Mutations in a nanobody against ribosomal protein uL13

The starting design was a nanobody (VHH) modelled with all three CDR loops against large ribosomal subunit protein uL13 from the Parcubacteria group. All structures and binding effects described here were computed, and none should be taken as a laboratory result.

Target sequence: MNRTPRTRTSASSEAEWHVLNADGRILGRLANEAAQLLLGKHRTDARPHTVCPVYVVVTHTDRVAVTGSKETEKTYYRHTGYPGGLKQRTLAEQRRRDSRRIVLDAVAGMLPKNNLRQLRLGHLKLYRGSEHPHAAQVGTTA

Starting nanobody: QVQLVESGGGLVQAGGSLRLSCAASGSDISLYNNGWYRQAPGKQRELVAAIDSDGDIGYADSVKGRFTLSRDNAKNTVYLQMNSLKPEDTAVYYCNVEGYRDYWGQGTQVTVSS

Predicted complex (target, then binder):
């Protein structure tokens, strides 16, 4: 796996942190890269029944790119858990309200649909812009 | 592990107030729907209040105007402010996160005496 734009430094021998900048990245390709990292596909010690200590920070989710007419045609559904609370919105509307859901749903769709998916998604840290609280874990550029 | 821990329950006189907290770990609750449910003895668990990832909030008719749900994303915590409590509000209160599966806390007892 070749990921030239990400910074990779870690103070922990167990935890592995990656940063992906979504600005200008095609959603499907970005999501697949994040999913493969969360599954530990680059690691020799990954196991299908465990969650790898790999964390993925995705920045600039507001600026993730989509192909074709998906901005206006792709539909997101949201249920509030209360009767009559079903919401429907386009990708463009979802971007305005919370673009993190766009990336979250794409990554979730590329993870195995088992008990571990939610735990793996807990290692996915999503931010609309450049700011995030993980500087110590991801380090600074050497 | 995704874990939810409720607190703030207790015994209170009718007309009184309590504030419930649900602290979450292992998942960013701001990305999902969160809710408070309650279950009285011998009854089914019922939804009391819910907040979605946009921050839109809904309430059961029986608690509208008396209960207020809020979420502190920095603390990964959801709250239920319960005012003007009535004996019929007596129940175990559970917080819930609707991720790609449902997660529940252990519950906190609320007892309202007349």
């Amino acid at each position: 796996m070749n990921r030239t734009p990400r910074t990779r430094t870690s103070a922990s021998s167990e935890a592995e942190w990656h940063v992906l900048n979504a600005d200008g990245r095609i959603l499907g390709r970005l999501a697949n890269e994040a999913a493969q990292l969360l599954l530990g596909k680059h690691r020799t010690d990954a196991r299908p029944h465990t969650v790898c200590p790999v964390y993925v920070v995705v920045t600039h989710t507001d600026r993730v790119a989509v192909t074709g007419s998906k901005e206006t045609e792709k539909t997101y559904y949201r249920h509030t858990g209360y009767p009559g609370g079903l919401k429907q919105r386009t990708l463009a509307e979802q971007r305005r309200r919370d673009s993190r859901r766009i990336v979250l749903d794409a990554v979730a769709g590329m993870l195995p649909k088992n008990n571990l998916r939610q735990l793996r998604l807990g290692h996915l840290k999503l931010y609309r812009g450049s700011e995030h609280p993980h500087a110590a874990q991801v380090g600074t550029t050497a | 592990q995704v874990q939810l821990v409720e607190s703030g329950g207790g015994l209170v006189q009718a007309g009184g107030s309590l504030r419930l907290s649900c602290a979450a770990s292992g998942s960013d609750i701001s990305l999902y729907n969160n809710g408070w449910y309650r279950q009285a003895p011998g009854k089914q668990r019922e939804l009391v209040a819910a907040i979605d990832s946009d921050g839109d909030i809904g309430y059961a008719d029986s608690v509208k105007g008396r209960f207020t749900l809020s979420r502190d994303n920095a603390k990964n915590t959801v709250y239920l402010q319960m005012n003007s409590l009535k004996p019929e509000d007596t129940a175990v209160y559970y917080c819930n996160v609707e991720g790609y599966r449902d997660y529940w806390g252990q519950g906190t007892q609320v007892t309202v005496s007349s």

With each chain numbered sequentially, the binder's CDR1 and CDR3 lay on the target's helices, where binder L31, Y32 and Y100 made nonpolar contacts. In CDR2, D52, D54 and D56 formed salt bridges with a basic patch comprising target K87, R89 and R97. Framework residues reached a target loop at Y82.

The CDR3 mutant Y103N underperformed the starting design in silico. The tyrosine had rested against target Q118, and with asparagine the nanobody could not be placed reliably. A small amide probably could not replace the ring's broad surface.

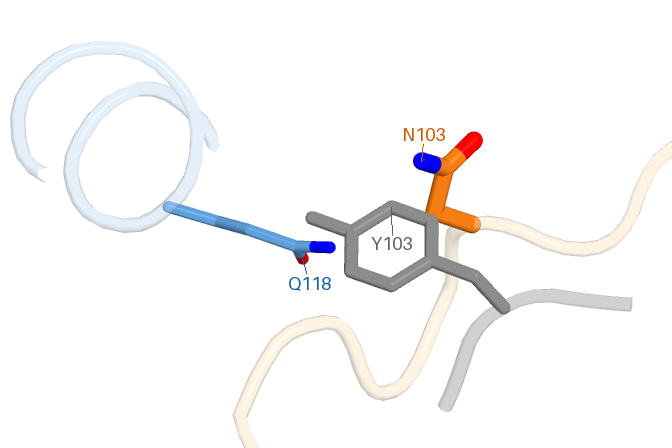
Y103N beside target Q118, with the old side chain gray, the new one orange and the target blue. In every panel, a dashed line is a polar contact in that particular model; the text goes by what most predictions agree on, which may be fewer bonds.

N33Q with Y100T also underperformed. Binder N33 had hydrogen-bonded to the backbone of target H79. Binder Y100 had lain against target A108, R117 and L121, with hydrogen bonds to D105 and, through its own backbone, Q118. The mutant had no dependable pose. Threonine seemed too short for that site, though either mutation could have been responsible.

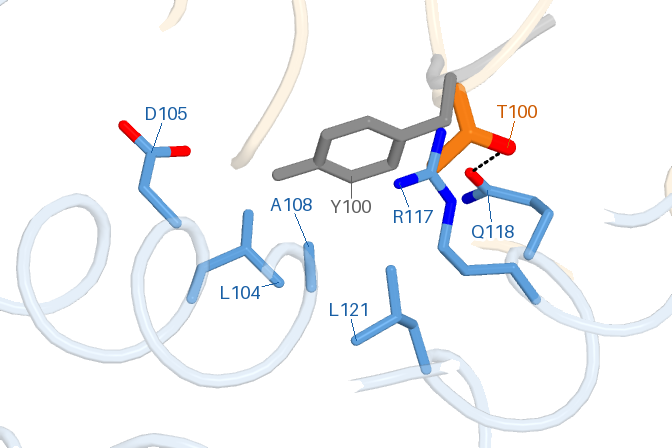
Y100T with target D105, A108, R117, Q118 and L121.

Pairing G99R with Y100M gave a mutant that underperformed by a wide margin. Binder G99 had only grazed target Q118, so arginine may have crowded the loop, while methionine lacked the tyrosine's ring and hydroxyl. No trustworthy pose emerged to distinguish these explanations.

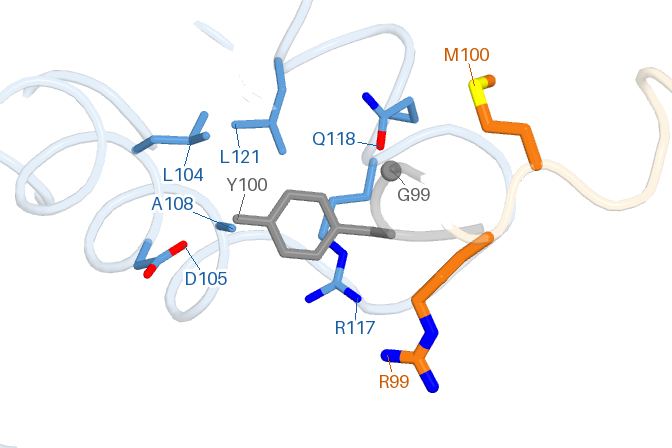
G99R and Y100M laid onto the earlier pose, near target D105, R117 and Q118.

The mutant carrying L31R and S53T fell far below the starting design. In CDR1, L31 had nestled against target R100 and L104, its backbone hydrogen-bonded to target R101, whereas binder S53 had made only glancing contact. The mutant's placement was uncertain, but a charge in place of the well-packed leucine seemed the likelier cause.

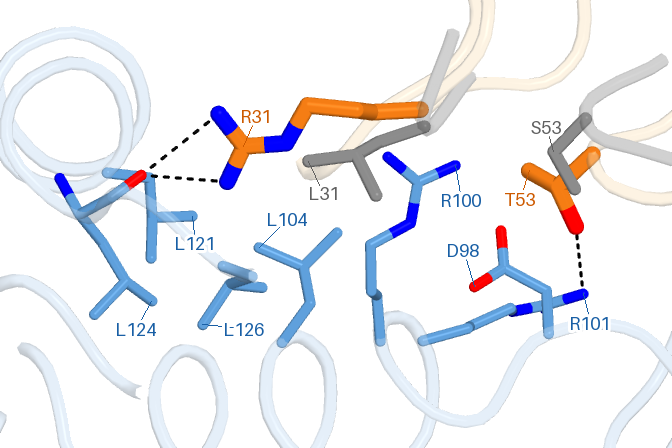
L31R and S53T with target D98, R100, R101 and L104.

Together, L31K, G99D and R101L underperformed badly. Lysine again put a charge at the leucine's site, while the other mutations made CDR3 more negative where it had skimmed target N115 and Q118. The complex was not modelled with confidence, and the three effects could not be separated.

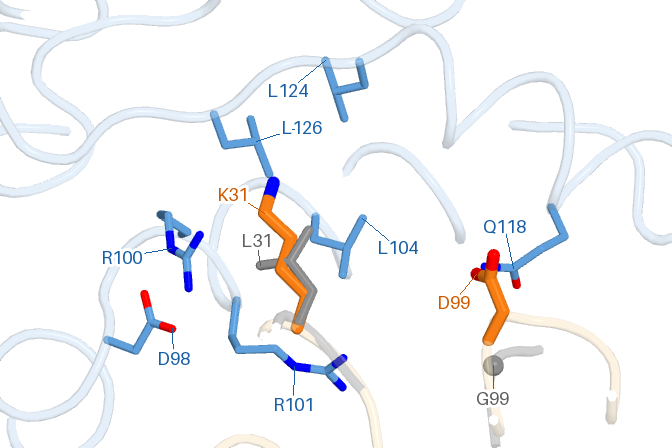
L31K and G99D laid onto the earlier pose, near target R100, L104 and Q118.

The combination of S27T, A50L and Y59V outperformed the starting design in silico and became the best design so far. Binder T27 kept the hydrogen bond to target Q118, L50 brushed target G81 as well as T80, and V59 gave up a faint contact with target Y82. Binder D52 and D56 lost their salt bridges to target K87, though both paired with target R78 in this design. These contacts did not readily explain the gain.

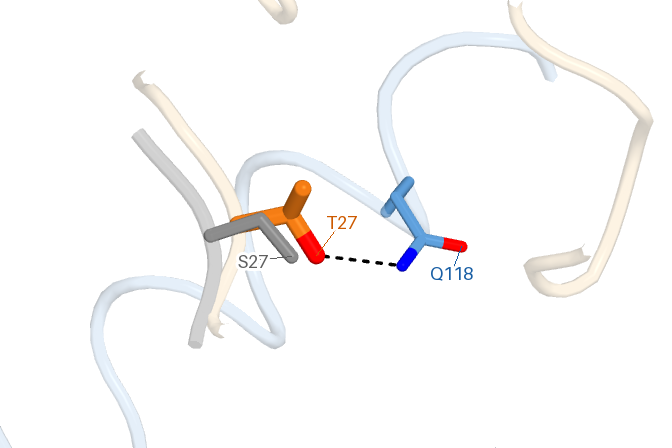
S27T beside target Q118.

L31Q with D52S greatly underperformed this new design. Glutamine put a polar group where leucine had met target R100 and L104, and serine removed the charge that had paired with target R78. Either loss might explain why no reliable pose was found.

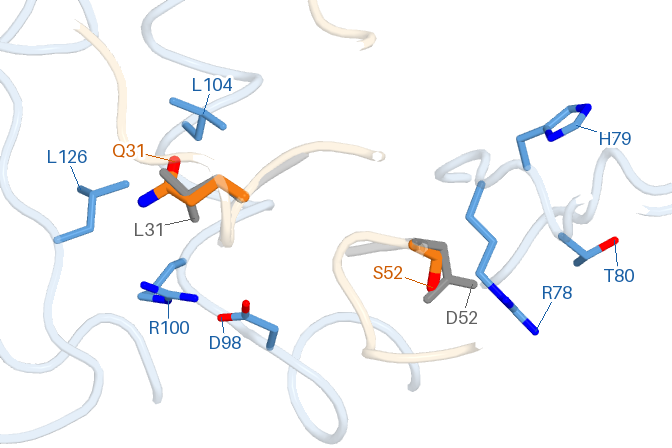
L31Q and D52S laid onto the earlier pose, near target R78, R100 and L104.

Y32S and Y100M together brought another large drop. Binder Y32 had leaned on target L104 and hydrogen-bonded to Q118, on the same helices that held binder Y100. Removing both rings probably stripped away much of the packing there, although the new contacts could not be established.

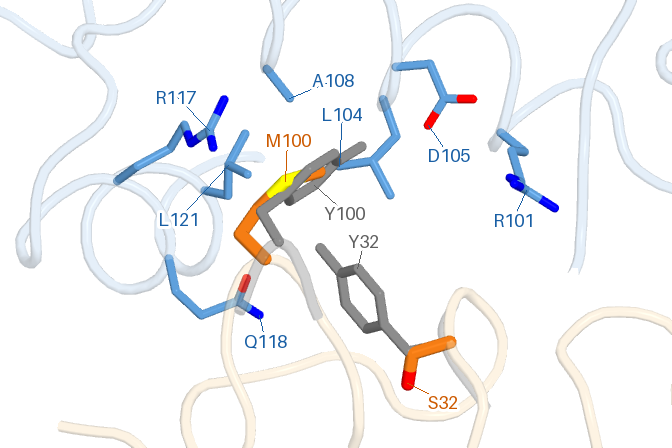
Y32S and Y100M with target L104, D105, Q118 and L121.

A mutant with S30T, L31F and D56A likewise underperformed heavily, and its position on the target was unresolved. Binder S30 had hydrogen-bonded to target R100, and binder D56 had paired with target R78. Phenylalanine kept position 31 nonpolar but may have had an unsuitable shape, or the lost charge may have mattered more.

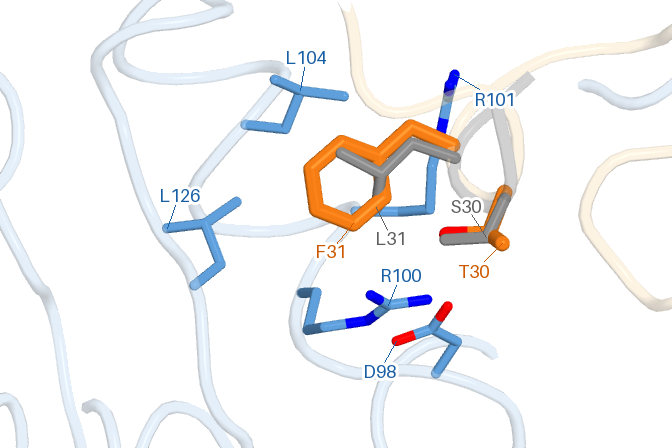
S30T and L31F laid onto the earlier pose, near target R100, R101 and L104.

S53T alone performed about level with the best design so far and was not kept. The serine had no steady contact in that design, and threonine only just reached target R78. This tolerance suggested that L31R had caused the earlier drop when the two were paired.

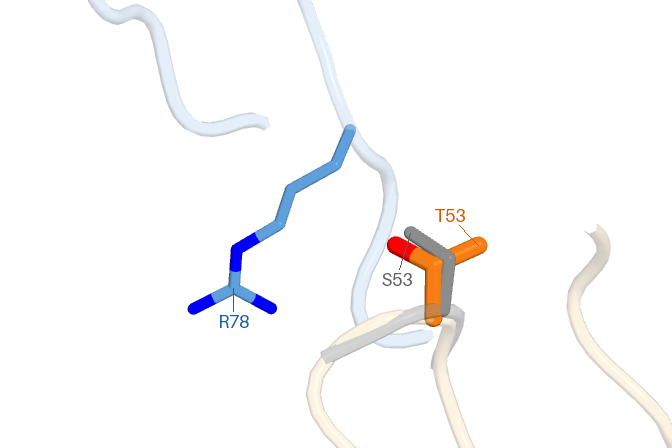
S53T beside target R78.

With G26R, the nanobody outperformed the best design so far, and the mutation was carried forward. Glycine at the start of CDR1 had only skimmed target Q118, L119 and G122. Arginine settled against L119, plausibly using the nonpolar stretch of its long side chain. In CDR3, binder R101 also gained contact with target N115.

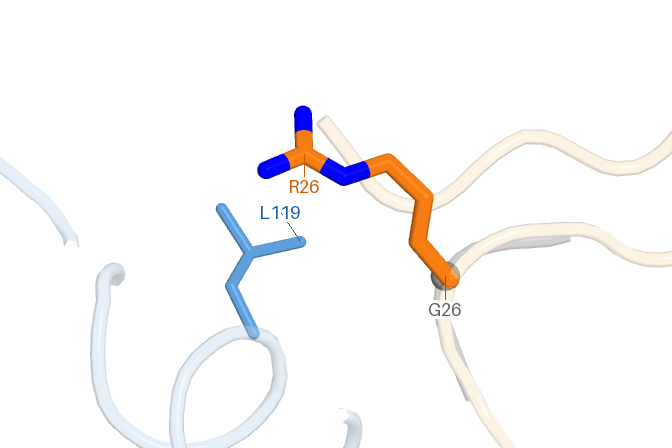
G26R beside target L119.

L31R on its own underperformed severely in silico. The leucine's fit against target R100 and L104 gave way to an uncertain pose, and this time the loss belonged to one mutation. A compact nonpolar side chain probably suited this spot, flanked by target arginines, better than a long positive one.

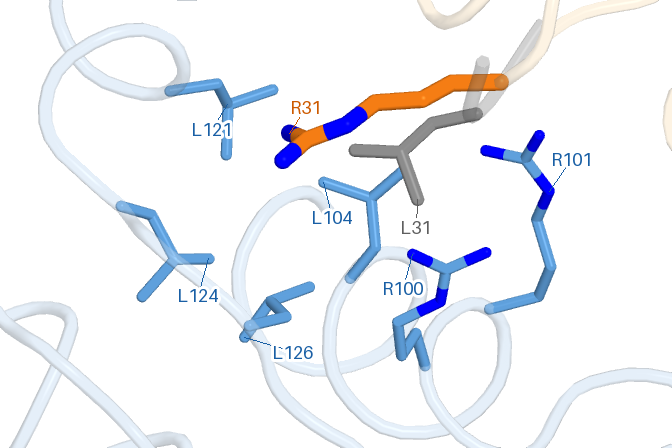
L31R with target R100, R101, L104 and L121.

G58W with D102N outperformed the best design so far, and both were kept. Tryptophan lay against target Y82, which glycine had scarcely reached, and binder D56 regained its salt bridge to target K87. Binder position 102 had no steady contact before or after. The new aromatic packing was thus a plausible explanation, but neither mutation was tested alone.

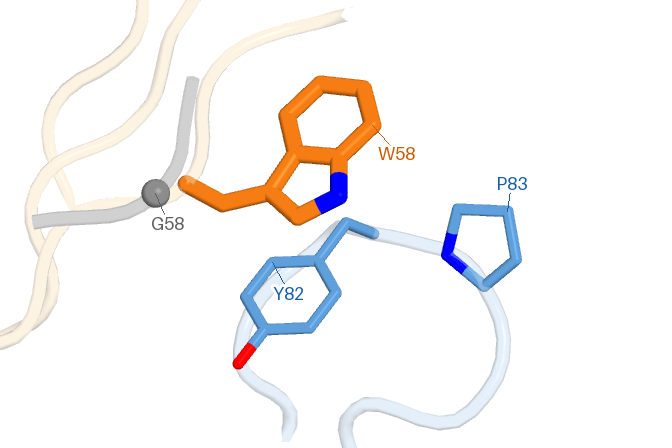
G58W beside target Y82 and P83.

The CDR3 mutation R101Y underperformed that design by a large margin. Arginine had rested on target N114 and N115, whereas tyrosine merely brushed target Q118. Binder V2 also lost target Q118, and binder D54 lost its packing and salt bridge with target R97. New contacts at target T80 and Y82 apparently did not compensate, and the spread of changes suggested that the whole nanobody had shifted.

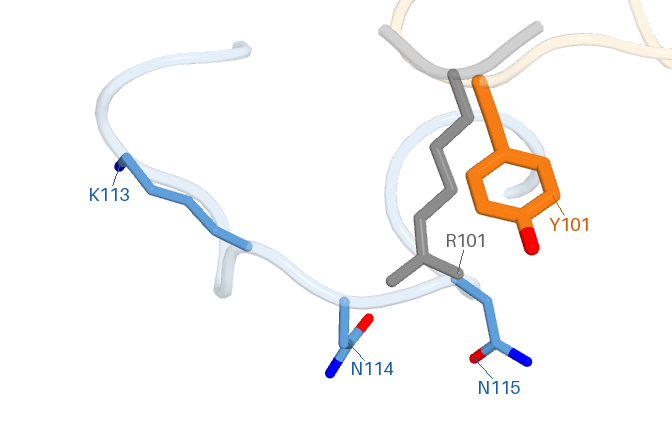
Binder R101Y with target K113, N114 and N115.

Combining L50W, S53K and Y100L left the nanobody far behind the best design so far, with no credible pose. Binder L50 had sat against target T80 and G81, where tryptophan may have been too bulky. Binder S53 had by now hydrogen-bonded to target R78, which lysine would be expected to repel. Leucine at binder position 100 could not supply the side-chain hydrogen bond to target D105.

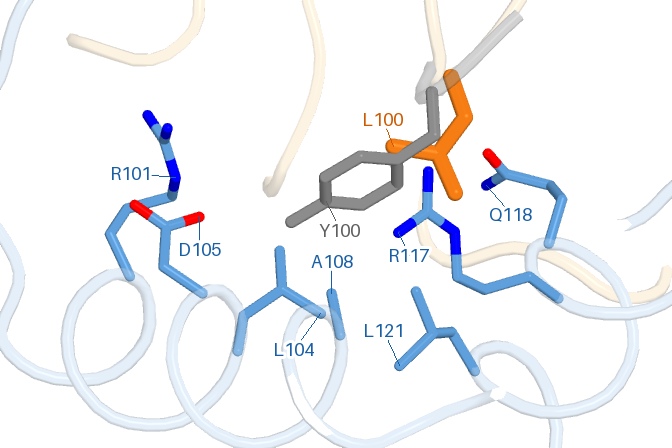
Y100L with target D105, A108, R117 and L121.

D52W with Y103L underperformed in silico. Tryptophan spread over target R78, H79 and T80 and hydrogen-bonded to the H79 backbone, while leucine preserved the contact with target Q118. However, the aspartate's salt bridges to target R78 and K87 disappeared, as did the one from binder D56 to K87. Charge pairing seemed to be worth more here than added packing, though Y103L may have contributed.

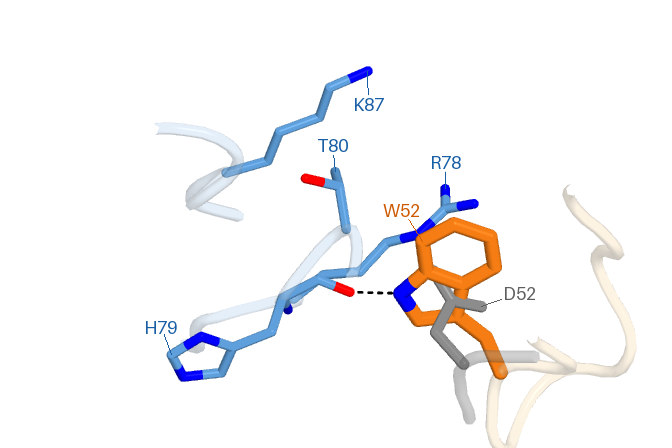
D52W with target R78, H79, T80 and K87.

L31R, joined by the reversions L50A and W58G, also underperformed. Here the arginine did find a modelled position, touching target L104 and hydrogen-bonding to the backbones of target L121 and L124. Yet binder positions 30 and 31 lost their hold on target R100, and binder Y32 came off L104. The reversions reduced contact from positions 50 and 58 with target T80 and Y82. Arginine could therefore be accommodated, but seemingly at a cost to its CDR1 neighbours.

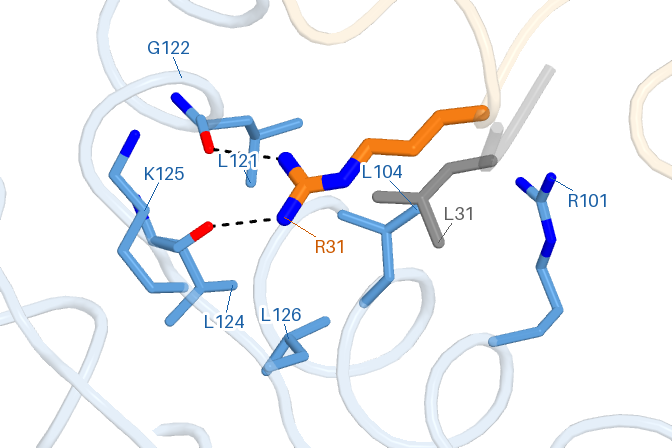
L31R with target R101, L104, L121 and L124.

The mutant bearing R26L, L50I and Y103D markedly underperformed, ranking far below the best design so far. Binder L26 traded the packing against target L119 for a hydrogen bond from its backbone to target K125, and I50 met target G81 and Y82. Binder D103 had no steady contact, and V2 and T27 also lost target Q118. That retreat from Q118 may have outweighed the new contacts along the target's T80 to P83 loop.

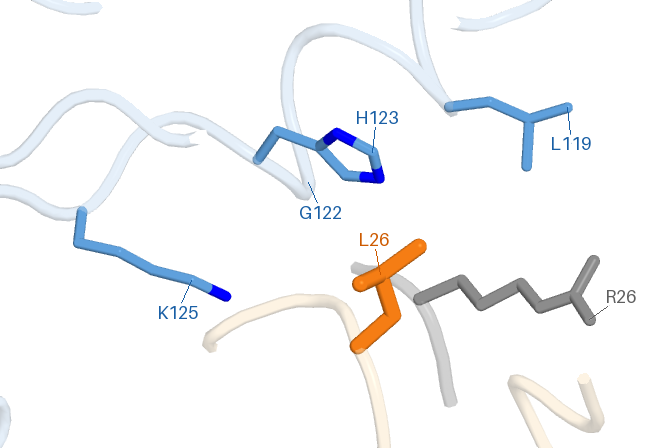
R26L with target L119, G122, H123 and K125.

The best design overall carried G26R, S27T, A50L, G58W, Y59V and D102N. It far outperformed the starting design in silico, and its interface was predicted with confidence.

Final nanobody: QVQLVESGGGLVQAGGSLRLSCAASRTDISLYNNGWYRQAPGKQRELVALIDSDGDIWVADSVKGRFTLSRDNAKNTVYLQMNSLKPEDTAVYYCNVEGYRNYWGQGTQVTVSS

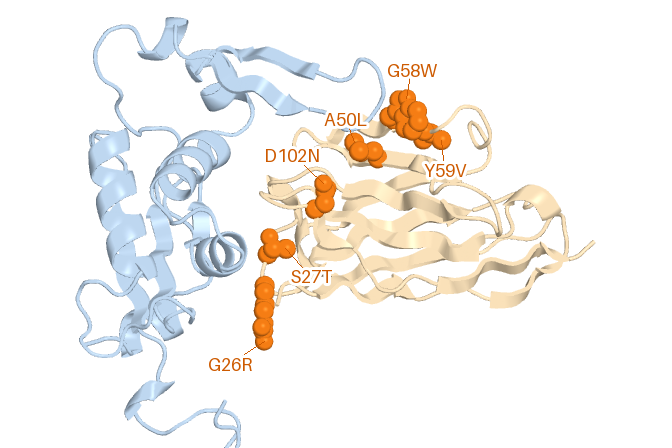
The final complex, with the target pale blue, the binder pale orange and side chains that differ from the start as orange spheres.

On the target's helices, the predictions favored leucine at binder position 31 and tyrosines at 32, 100 and 103, packed around target L104, Q118 and L121. Single mutants supported this for 31 and 103, while the evidence for 32 and 100 came from combinations. Facing target R78, K87, R89 and R97, the favored design kept aspartates at binder positions 52, 54 and 56. Designs also improved when larger side chains replaced glycines that had hardly reached the target, with binder R26 meeting target L119 and binder W58 meeting target Y82. Binder position 53 tolerated serine or threonine.

The predictions argued against charged or polar residues at binder position 31, small polar ones at 103, and tyrosine in place of the binder arginine that reached target N114 and N115. Every mutant that gave up binder Y100 or a CDR2 aspartate also underperformed, so the modelled preference was to keep both the aromatic packing on the helices and the negative charge opposite the basic patch.